Side chains at the interface of a minibinder and a sigma factor domain

A tryptophan, with its broad double ring, sits in a site built mainly from helices on the target, an RNA polymerase sigma-70 ECF-like HTH domain-containing protein from Pseudomonadota. An 88-residue minibinder was varied against this site. All structures and binding effects here are model predictions, and experiments might show otherwise.

Target sequence: MSEVTKLLERARQGDASAWNQVVALIYDDLKRIARSVLAGQSSATFNPTALVHDCYLRLARAGAEGVHDRAHFMALAARAMRQLLLNHARDRVAQKRGGGAVMTTLSDDERSADLEAEHLISISTALERLEQEQPRWVQVIECRVFAGMSEQETADALATPLRTVQRQYADARVALARIMQSTSSPA

Starting binder: MSREFKIYFLIHTLFDVLRLRRSGEIDEEVFRRNTARVVKSLREALQHPTPEIEELMKRLLTADPEEFQKVLPKLKAAVEEFLAEENR

Predicted complex (target, then binder):
């Protein structure tokens, strides 16, 4: 019987210490993913705790809580956090282009944040295109790259043999690179 | 079961929001907005909070970081007692 299962049994018997321990495990997982997803982001608007809160509430509404299958929950969380950041990046770009801002008034920090938002949109758009044909490959990328999961953790989370995960990850990276090159430069 | 986990998760989040405010990682506006969102979620998850819990949640909505640090442990203890009574 797993440690989490034993903690849940104690928590349901009213042991507040057990509830705090289970929550801390899941919260720490989500904070790690949030930091990974936010890597390269310098905006004060996004912080790991706000992203964790929004992500958890979305997953909880969908019935995913993470206490029974932690690796699978981490994969779902990585996807949800990426989608949340993509939505904000798209909003930032749309507001800037629709607002007609004078470029000479932008600070270096604002210009860097704009470039980061456009980069995130580019990667996420390429993943969306890849997902139309190869949804499993995108799941592997989300686990390995955004959730920081090992090959074996990814295999467990996706109920997929390790050798298949390794192949899918390699193929996904090549396909993603091709999609991003074809959309980014006429040169 | 998922209700209790959610309640404990939301309390844990309030402690982290306080930590971010005290470290300067978030400003006052973000602190107020995040606190209000988490308290709203907590109230919904509790369904029928006691008058004590409701008063402590209301205090958090306007508390500066020093008051927040004093109130939040009291809220946690009251919520833990509330959940223990439901399990009897």
């Amino acid at each position: 019987m797993s440690e989490v299962t034993k903690l849940l049994e104690r928590a349901r018997q009213g042991d507040a210490s057990a509830w705090n321990q289970v929550v801390a495990l899941i919260y720490d997982d989500l904070k790690r993913i949030a930091r990974s997803v936010l890597a390269g982001q310098s905006s004060a608007t996004f912080n790991p705790t706000a992203l964790v809160h929004d992500c958890y509430l979305r997953l909880a509404r969908a019935g995913a809580e993470g206490v029974h299958d932690r690796a699978h929950f981490m994969a779902l969380a990585a996807r949800a956090m990426r989608q949340l950041l993509l939505n904000h990046a798209r909003d930032r770009v749309a507001q800037k282009r629709g607002g007609g801002a004078v470029m000479t008034t932008l600070s270096d920090d604002e210009r860097s944040a704009d470039l980061e938002a456009e980069h995130l949109i580019s990667i996420s758009t390429a993943l969306e295109r890849l997902e139309q044909e190869q949804p499993r490959w995108v799941q592997v990328i989300e686990c390995r790259v955004f959730a920081g999961m090992s090959e074996q953790e990814t295999a467990d989370a996706l109920a997929t043999p390790l050798r298949t995960v390794q192949r899918q990850y390699a193929d996904a990276r090549v396909a993603l690179a091709r999609i991003m090159q074809s959309t980014s430069s006429p040169a | 079961m998922s209700r209790e986990f959610k309640i404990y998760f939301l309390i844990h989040t309030l402690f982290d929001v306080l930590r971010l405010r005290r470290s300067g990682e978030i400003d006052e506006e973000v602190f107020r907005r995040n606190t209000a969102r988490v308290v709203k979620s907590l109230r919904e998850a509790l369904q029928h909070p006691t008058p004590e819990i409701e008063e402590l949640m209301k205090r958090l909505l306007t508390a500066d970081p020093e008051e927040f640090q004093k109130v939040l442990p009291k809220l946690k203890a009251a919520v833990e007692e509330f959940l223990a009574e439901e399990n009897r």

The binder met the target mostly through its first and second helices. Each step made one edit to the reference, meaning the best design so far, and was compared with it.

Step 1, R37H, replaced a second-helix arginine that formed a salt bridge with target Asp54. Predicted binding was far weaker. The variant could not be placed reliably, but histidine, shorter and mostly neutral, would probably be unable to keep the charge pair.

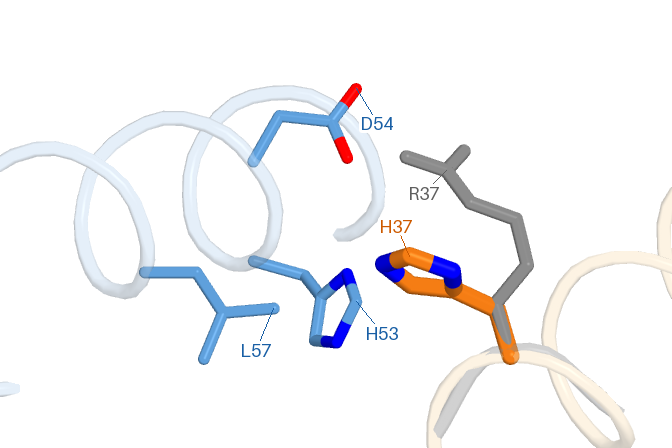
R37H laid onto the earlier design's pose, with the old side chain gray, the new one orange, and target His53, Asp54 and Leu57 blue. Dashes in these pictures mark polar contacts in a single prediction; only those that persist from model to model count as bonds in the text.

In step 2, F5N changed a first-helix phenylalanine nestled among target Trp19, Val22, Val23, Ile26, Tyr56 and Val67. The edit was expected to reduce affinity sharply. No trustworthy complex emerged; a small polar amide presumably suited these hydrophobic surroundings poorly.

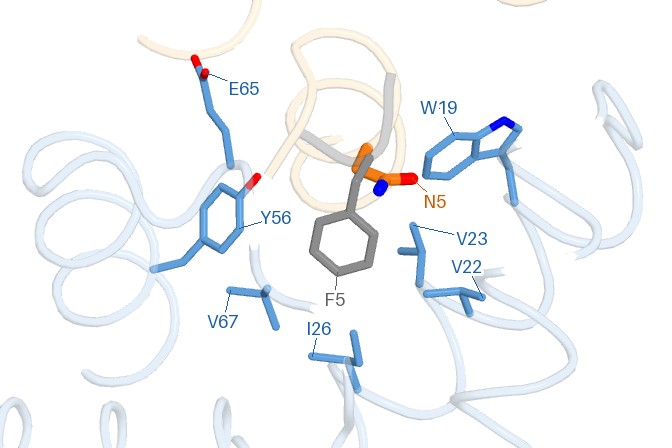
F5N among target Trp19, Val22, Val23, Ile26, Tyr56 and Val67.

Step 3, K6V, altered the neighboring lysine, which only grazed target Tyr56. This was predicted to diminish binding. The variant's placement was uncertain, and so light an original contact did not explain the loss.

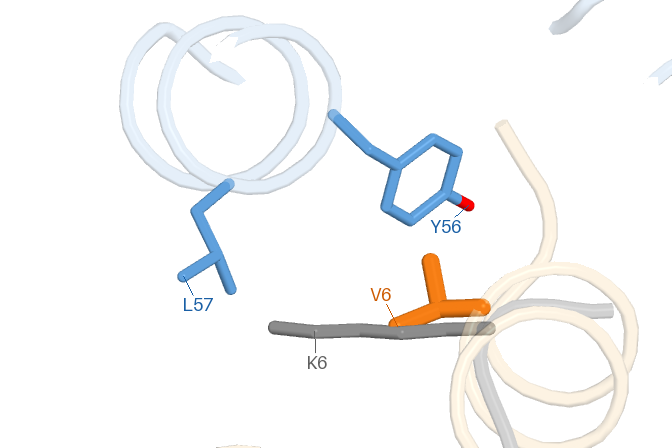
K6V beside target Tyr56 and Leu57.

Step 4 made N34T in the second helix, where asparagine brushed target Asn47 and Ala50. Predicted binding was stronger, and the variant became the reference. Threonine settled against Ala50, although binder Leu20 lost contact with target Thr49. Its methyl group may have given the alanine a better nonpolar partner.

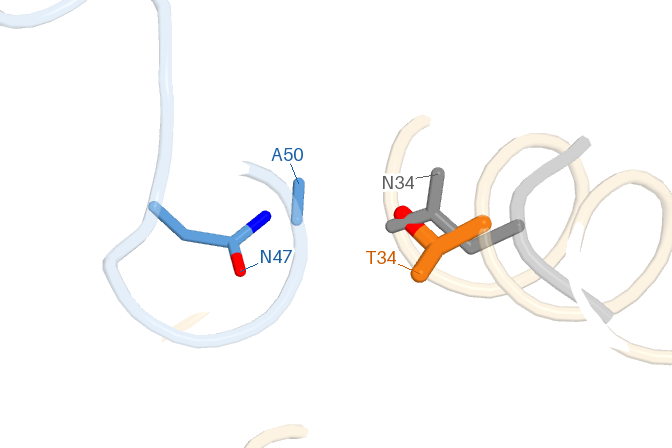
N34T beside target Asn47 and Ala50.

Step 5, L10F, replaced a first-helix leucine that scarcely reached target His53. The edit was expected to enhance affinity greatly and was carried forward. Phenylalanine lay against target His53, Tyr56 and Leu57, suggesting that its ring covered surface leucine had left open. Binder Leu20 and Ser41 also gained contacts with target Asn47 and His53, respectively, while binder Glu80 lost its hydrogen bond to target Asn20.

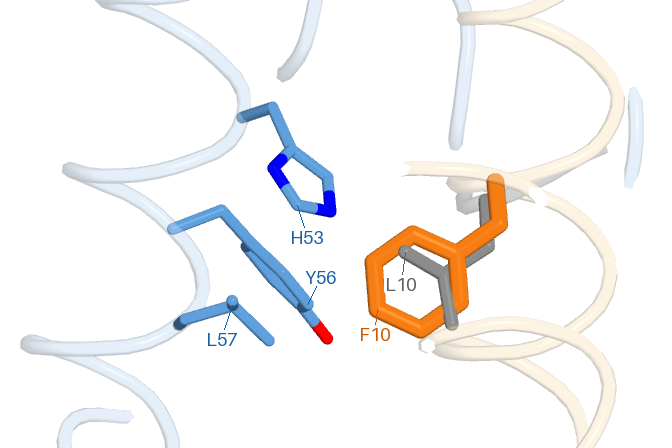
L10F with target His53, Tyr56 and Leu57.

In step 6, F5I put isoleucine where binder Phe5 occupied the hydrophobic pocket around target Trp19. Predicted binding became much weaker. Isoleucine kept only Trp19, and although binder Phe9 picked up target Ile26, the binder's Leu20 and Ser41 contacts disappeared. Hydrophobicity without the ring's reach was apparently insufficient.

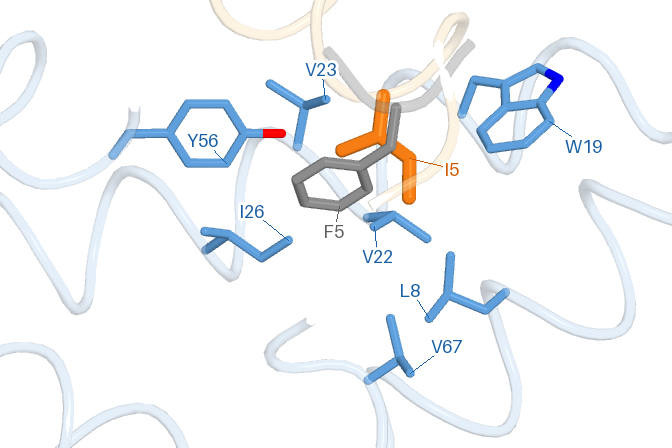
F5I among target Trp19, Val22, Val23, Ile26, Tyr56 and Val67.

Step 7, F10H, exchanged the ring resting on target His53, Tyr56 and Leu57 for imidazole. It was predicted to diminish binding greatly. Histidine hydrogen-bonded to His53 but lost the packing, and binder Leu20, Thr34 and Ser41 lost contacts too. The polar bond seemed a poor trade for broad nonpolar coverage.

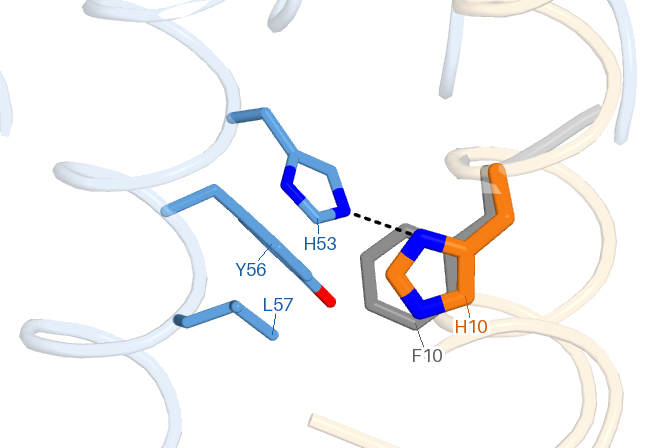
F10H with target His53, Tyr56 and Leu57.

Step 8 tried F5T at the binder position spanning target Trp19 and Tyr56. A large reduction in affinity was expected. Threonine merely skimmed target Trp19, Val23, Ile26 and Tyr56, with the same changes elsewhere as for isoleucine. It probably left much of the pocket empty.

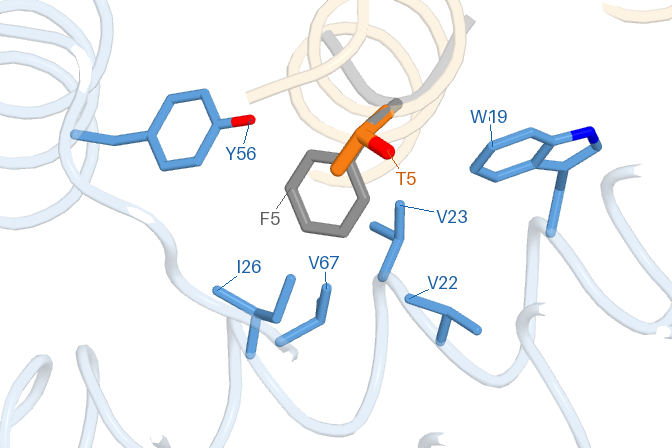
F5T among target Trp19, Val23, Ile26 and Tyr56.

In step 9, F10I placed a branched aliphatic chain where phenylalanine met target His53, Tyr56 and Leu57. Predicted binding was far weaker. Like the starting leucine, isoleucine hardly reached His53, and the binder's Leu20 and Ser41 contacts were lost. Size and flatness appeared to matter alongside hydrophobicity.

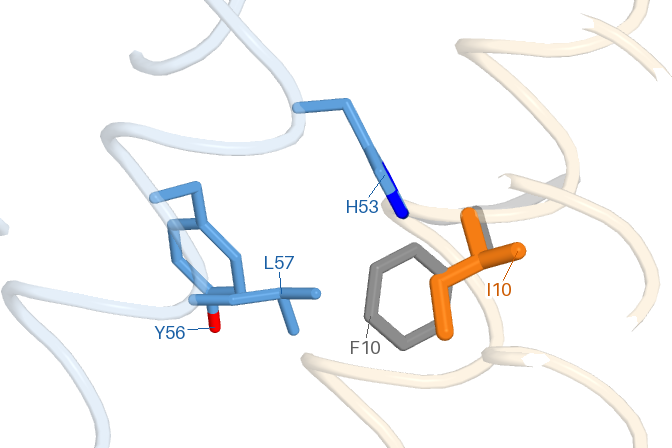
F10I with target His53, Tyr56 and Leu57.

Step 10, V38L, lengthened a second-helix side chain lying against target His53. The edit was expected to reduce affinity substantially. Leucine still touched His53 and the binder's Glu80 hydrogen bond returned, but binder Leu20, Thr34 and Ser41 lost their packing. The added bulk may have disturbed how the helices sat on the target.

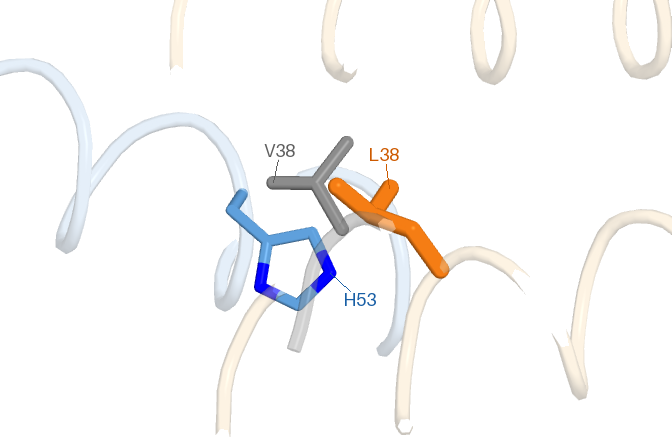
V38L beside target His53.

Step 11, Y8R, replaced a first-helix tyrosine touching target Ala16, Trp19 and Asn20. Predicted binding was weaker. Arginine retained Ala16 and Trp19 but not Asn20, which hydrogen-bonded to binder Glu80 instead, and binder Glu4 and Ser41 lost contacts. Its long, flexible chain perhaps stood in only partly for the ring.

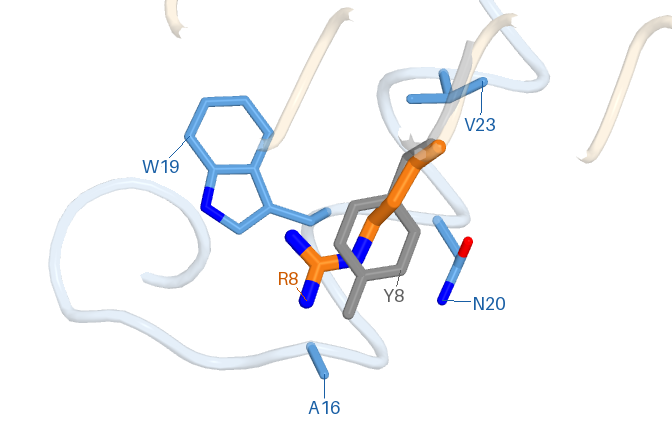
Y8R with target Ala16, Trp19, Asn20 and Val23.

In step 12, H12D changed a histidine one turn further along, resting on target Val23, Ala24 and Tyr27. This was predicted to diminish binding severely. No dependable pose was obtained, though a short, charged carboxylate would plausibly be costly against this largely nonpolar patch.

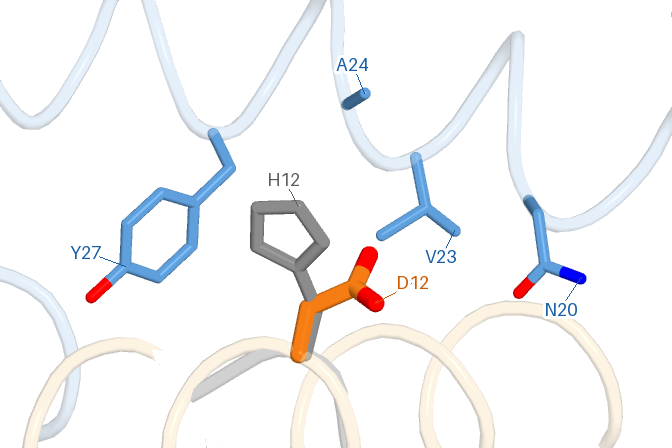
H12D laid onto the earlier design's pose, with target Asn20, Val23, Ala24 and Tyr27.

Step 13, F10Q, substituted a flexible amide for the ring against target His53, Tyr56 and Leu57. Much weaker binding was predicted. Glutamine behaved like histidine, hydrogen-bonding to His53 while packing was lost here and at binder Leu20, Thr34 and Ser41. Even with the binder's Glu80 bond restored, polar contacts apparently could not compensate.

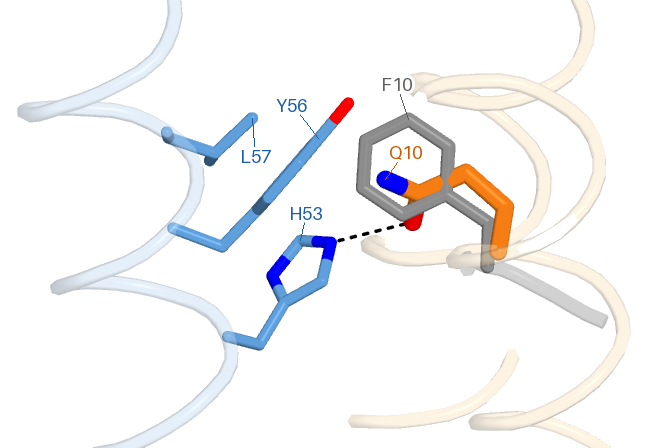
F10Q with target His53, Tyr56 and Leu57.

Step 14 made T34Y at a threonine that, in the current reference, touched target Ala50 and hydrogen-bonded to target Asn47. The edit was expected to reduce affinity. Tyrosine kept Ala50 but lost the bond. Binder Leu20 and Ile26 also left Asn47, and binder Asp16 lost packing against target Thr49, suggesting that the ring crowded this corner.

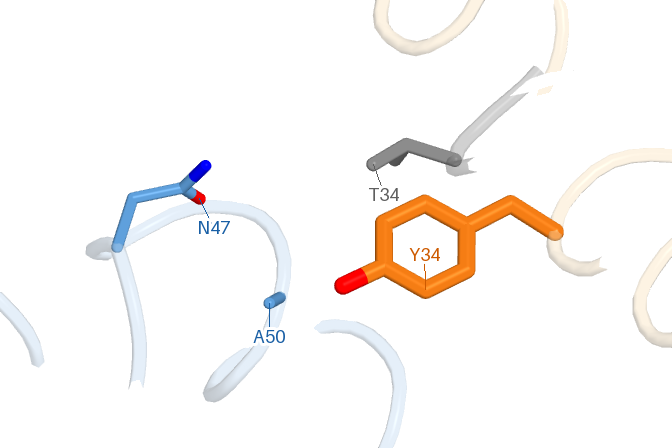
T34Y beside target Asn47 and Ala50.

Step 15, F9A, replaced a first-helix ring surrounded by target Val23, Tyr27, Leu30, Val52 and Tyr56. Predicted binding was far weaker. Alanine reached only Tyr56, which binder Lys6 and Phe10 no longer pressed against, and binder Thr13 lost target Tyr27. New hydrogen bonds from binder Glu80 and the binder's Met1 backbone seemingly could not offset a cavity in the interface.

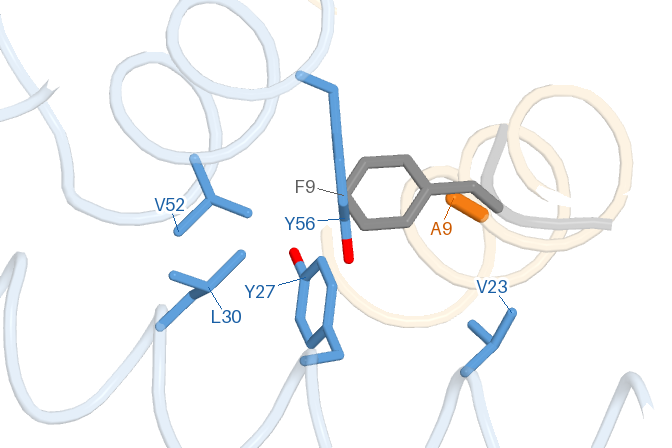
F9A among target Val23, Tyr27, Leu30, Val52 and Tyr56.

In step 16, F5V put valine in place of the ring lodged between target Trp19, Tyr56 and their aliphatic neighbors. It was predicted to diminish binding greatly. Valine held only Trp19, and binder Leu20 lost target Asn47, although binder Glu44 gained a salt bridge to target Arg61. Again the pocket was probably underfilled.

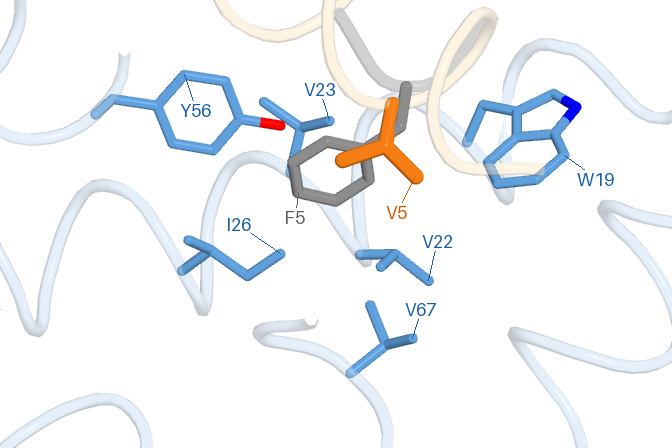
F5V among target Trp19, Val22, Val23, Ile26, Tyr56 and Val67.

Step 17, V30A, shortened a second-helix residue in faint contact with target Asn47. The edit was predicted to boost binding and joined the reference. Alanine touched Asn47 just as lightly, so the contacts did not explain the gain. Its greater preference for helices is one possible reason.

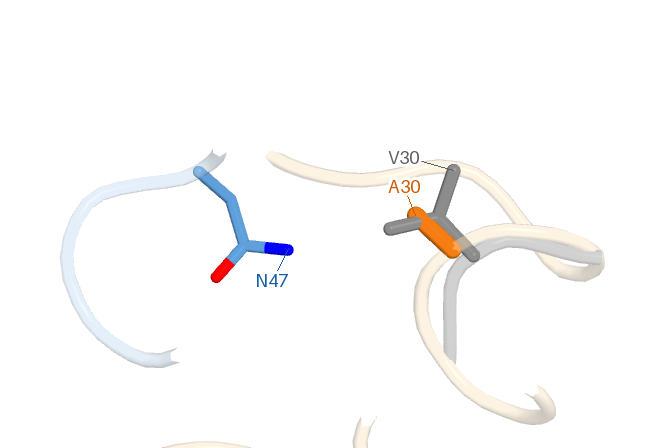
V30A beside target Asn47.

Step 18, T34N, restored the starting asparagine where threonine bonded to target Asn47 and lay against target Ala50. Predicted binding was weaker, so threonine stayed. Asparagine only brushed both partners, and binder Ser41 lost its packing with target His53. Threonine's compact pairing of hydroxyl and methyl groups likely fitted better than either asparagine or tyrosine.

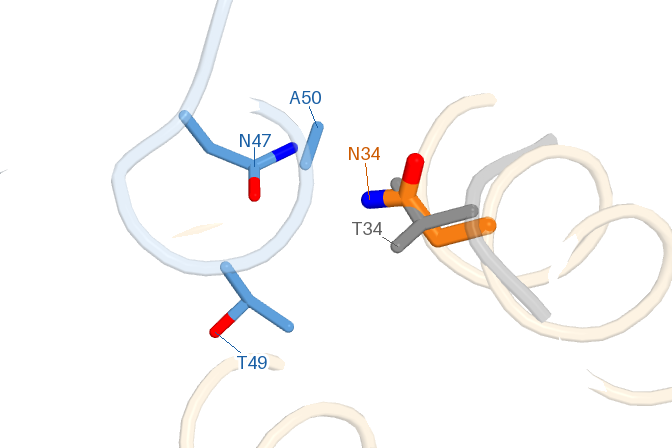
T34N with target Asn47, Thr49 and Ala50.

The best design overall carried L10F+V30A+T34 in place of the starting residues, the last arising from N34T. Its interface was modelled with confidence, and its predicted binding was far stronger than that of the start.

Final binder: MSREFKIYFFIHTLFDVLRLRRSGEIDEEAFRRTTARVVKSLREALQHPTPEIEELMKRLLTADPEEFQKVLPKLKAAVEEFLAEENR

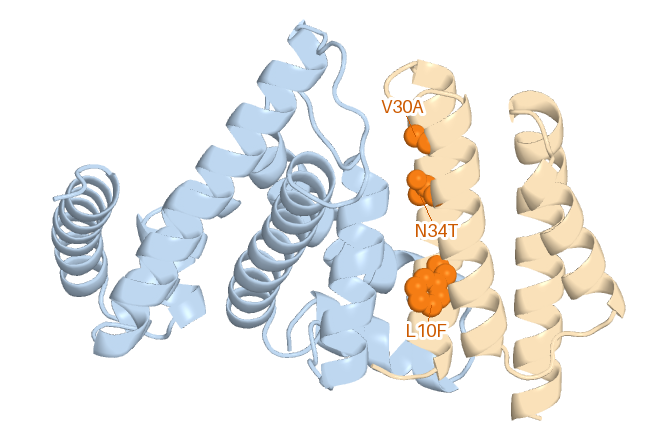
The whole final complex, with the target pale blue, the binder pale orange, and side chains that differ from the start as orange spheres.

Against this target, the predictions favored an aromatic face on the binder's first helix: Phe5 in the pocket beside target Trp19, Phe9 between target Tyr27 and Tyr56, and Phe10 against target His53 and Tyr56. Binder Tyr8 and His12 extended that face. Binder Asp16 added a salt bridge to target Lys31 and hydrogen bonds to target Tyr27 and Thr49, though no edit tested it.

On the binder's second helix, they favored compact side chains at Ala30, Thr34 and Val38, with a long, positive Arg37 reaching target Asp54. They argued against shrinking the phenylalanines or trading their packing for hydrogen bonds, against arginine at binder position 8 or aspartate at 12, and against extra bulk where the second helix approached target Asn47, Ala50 and His53.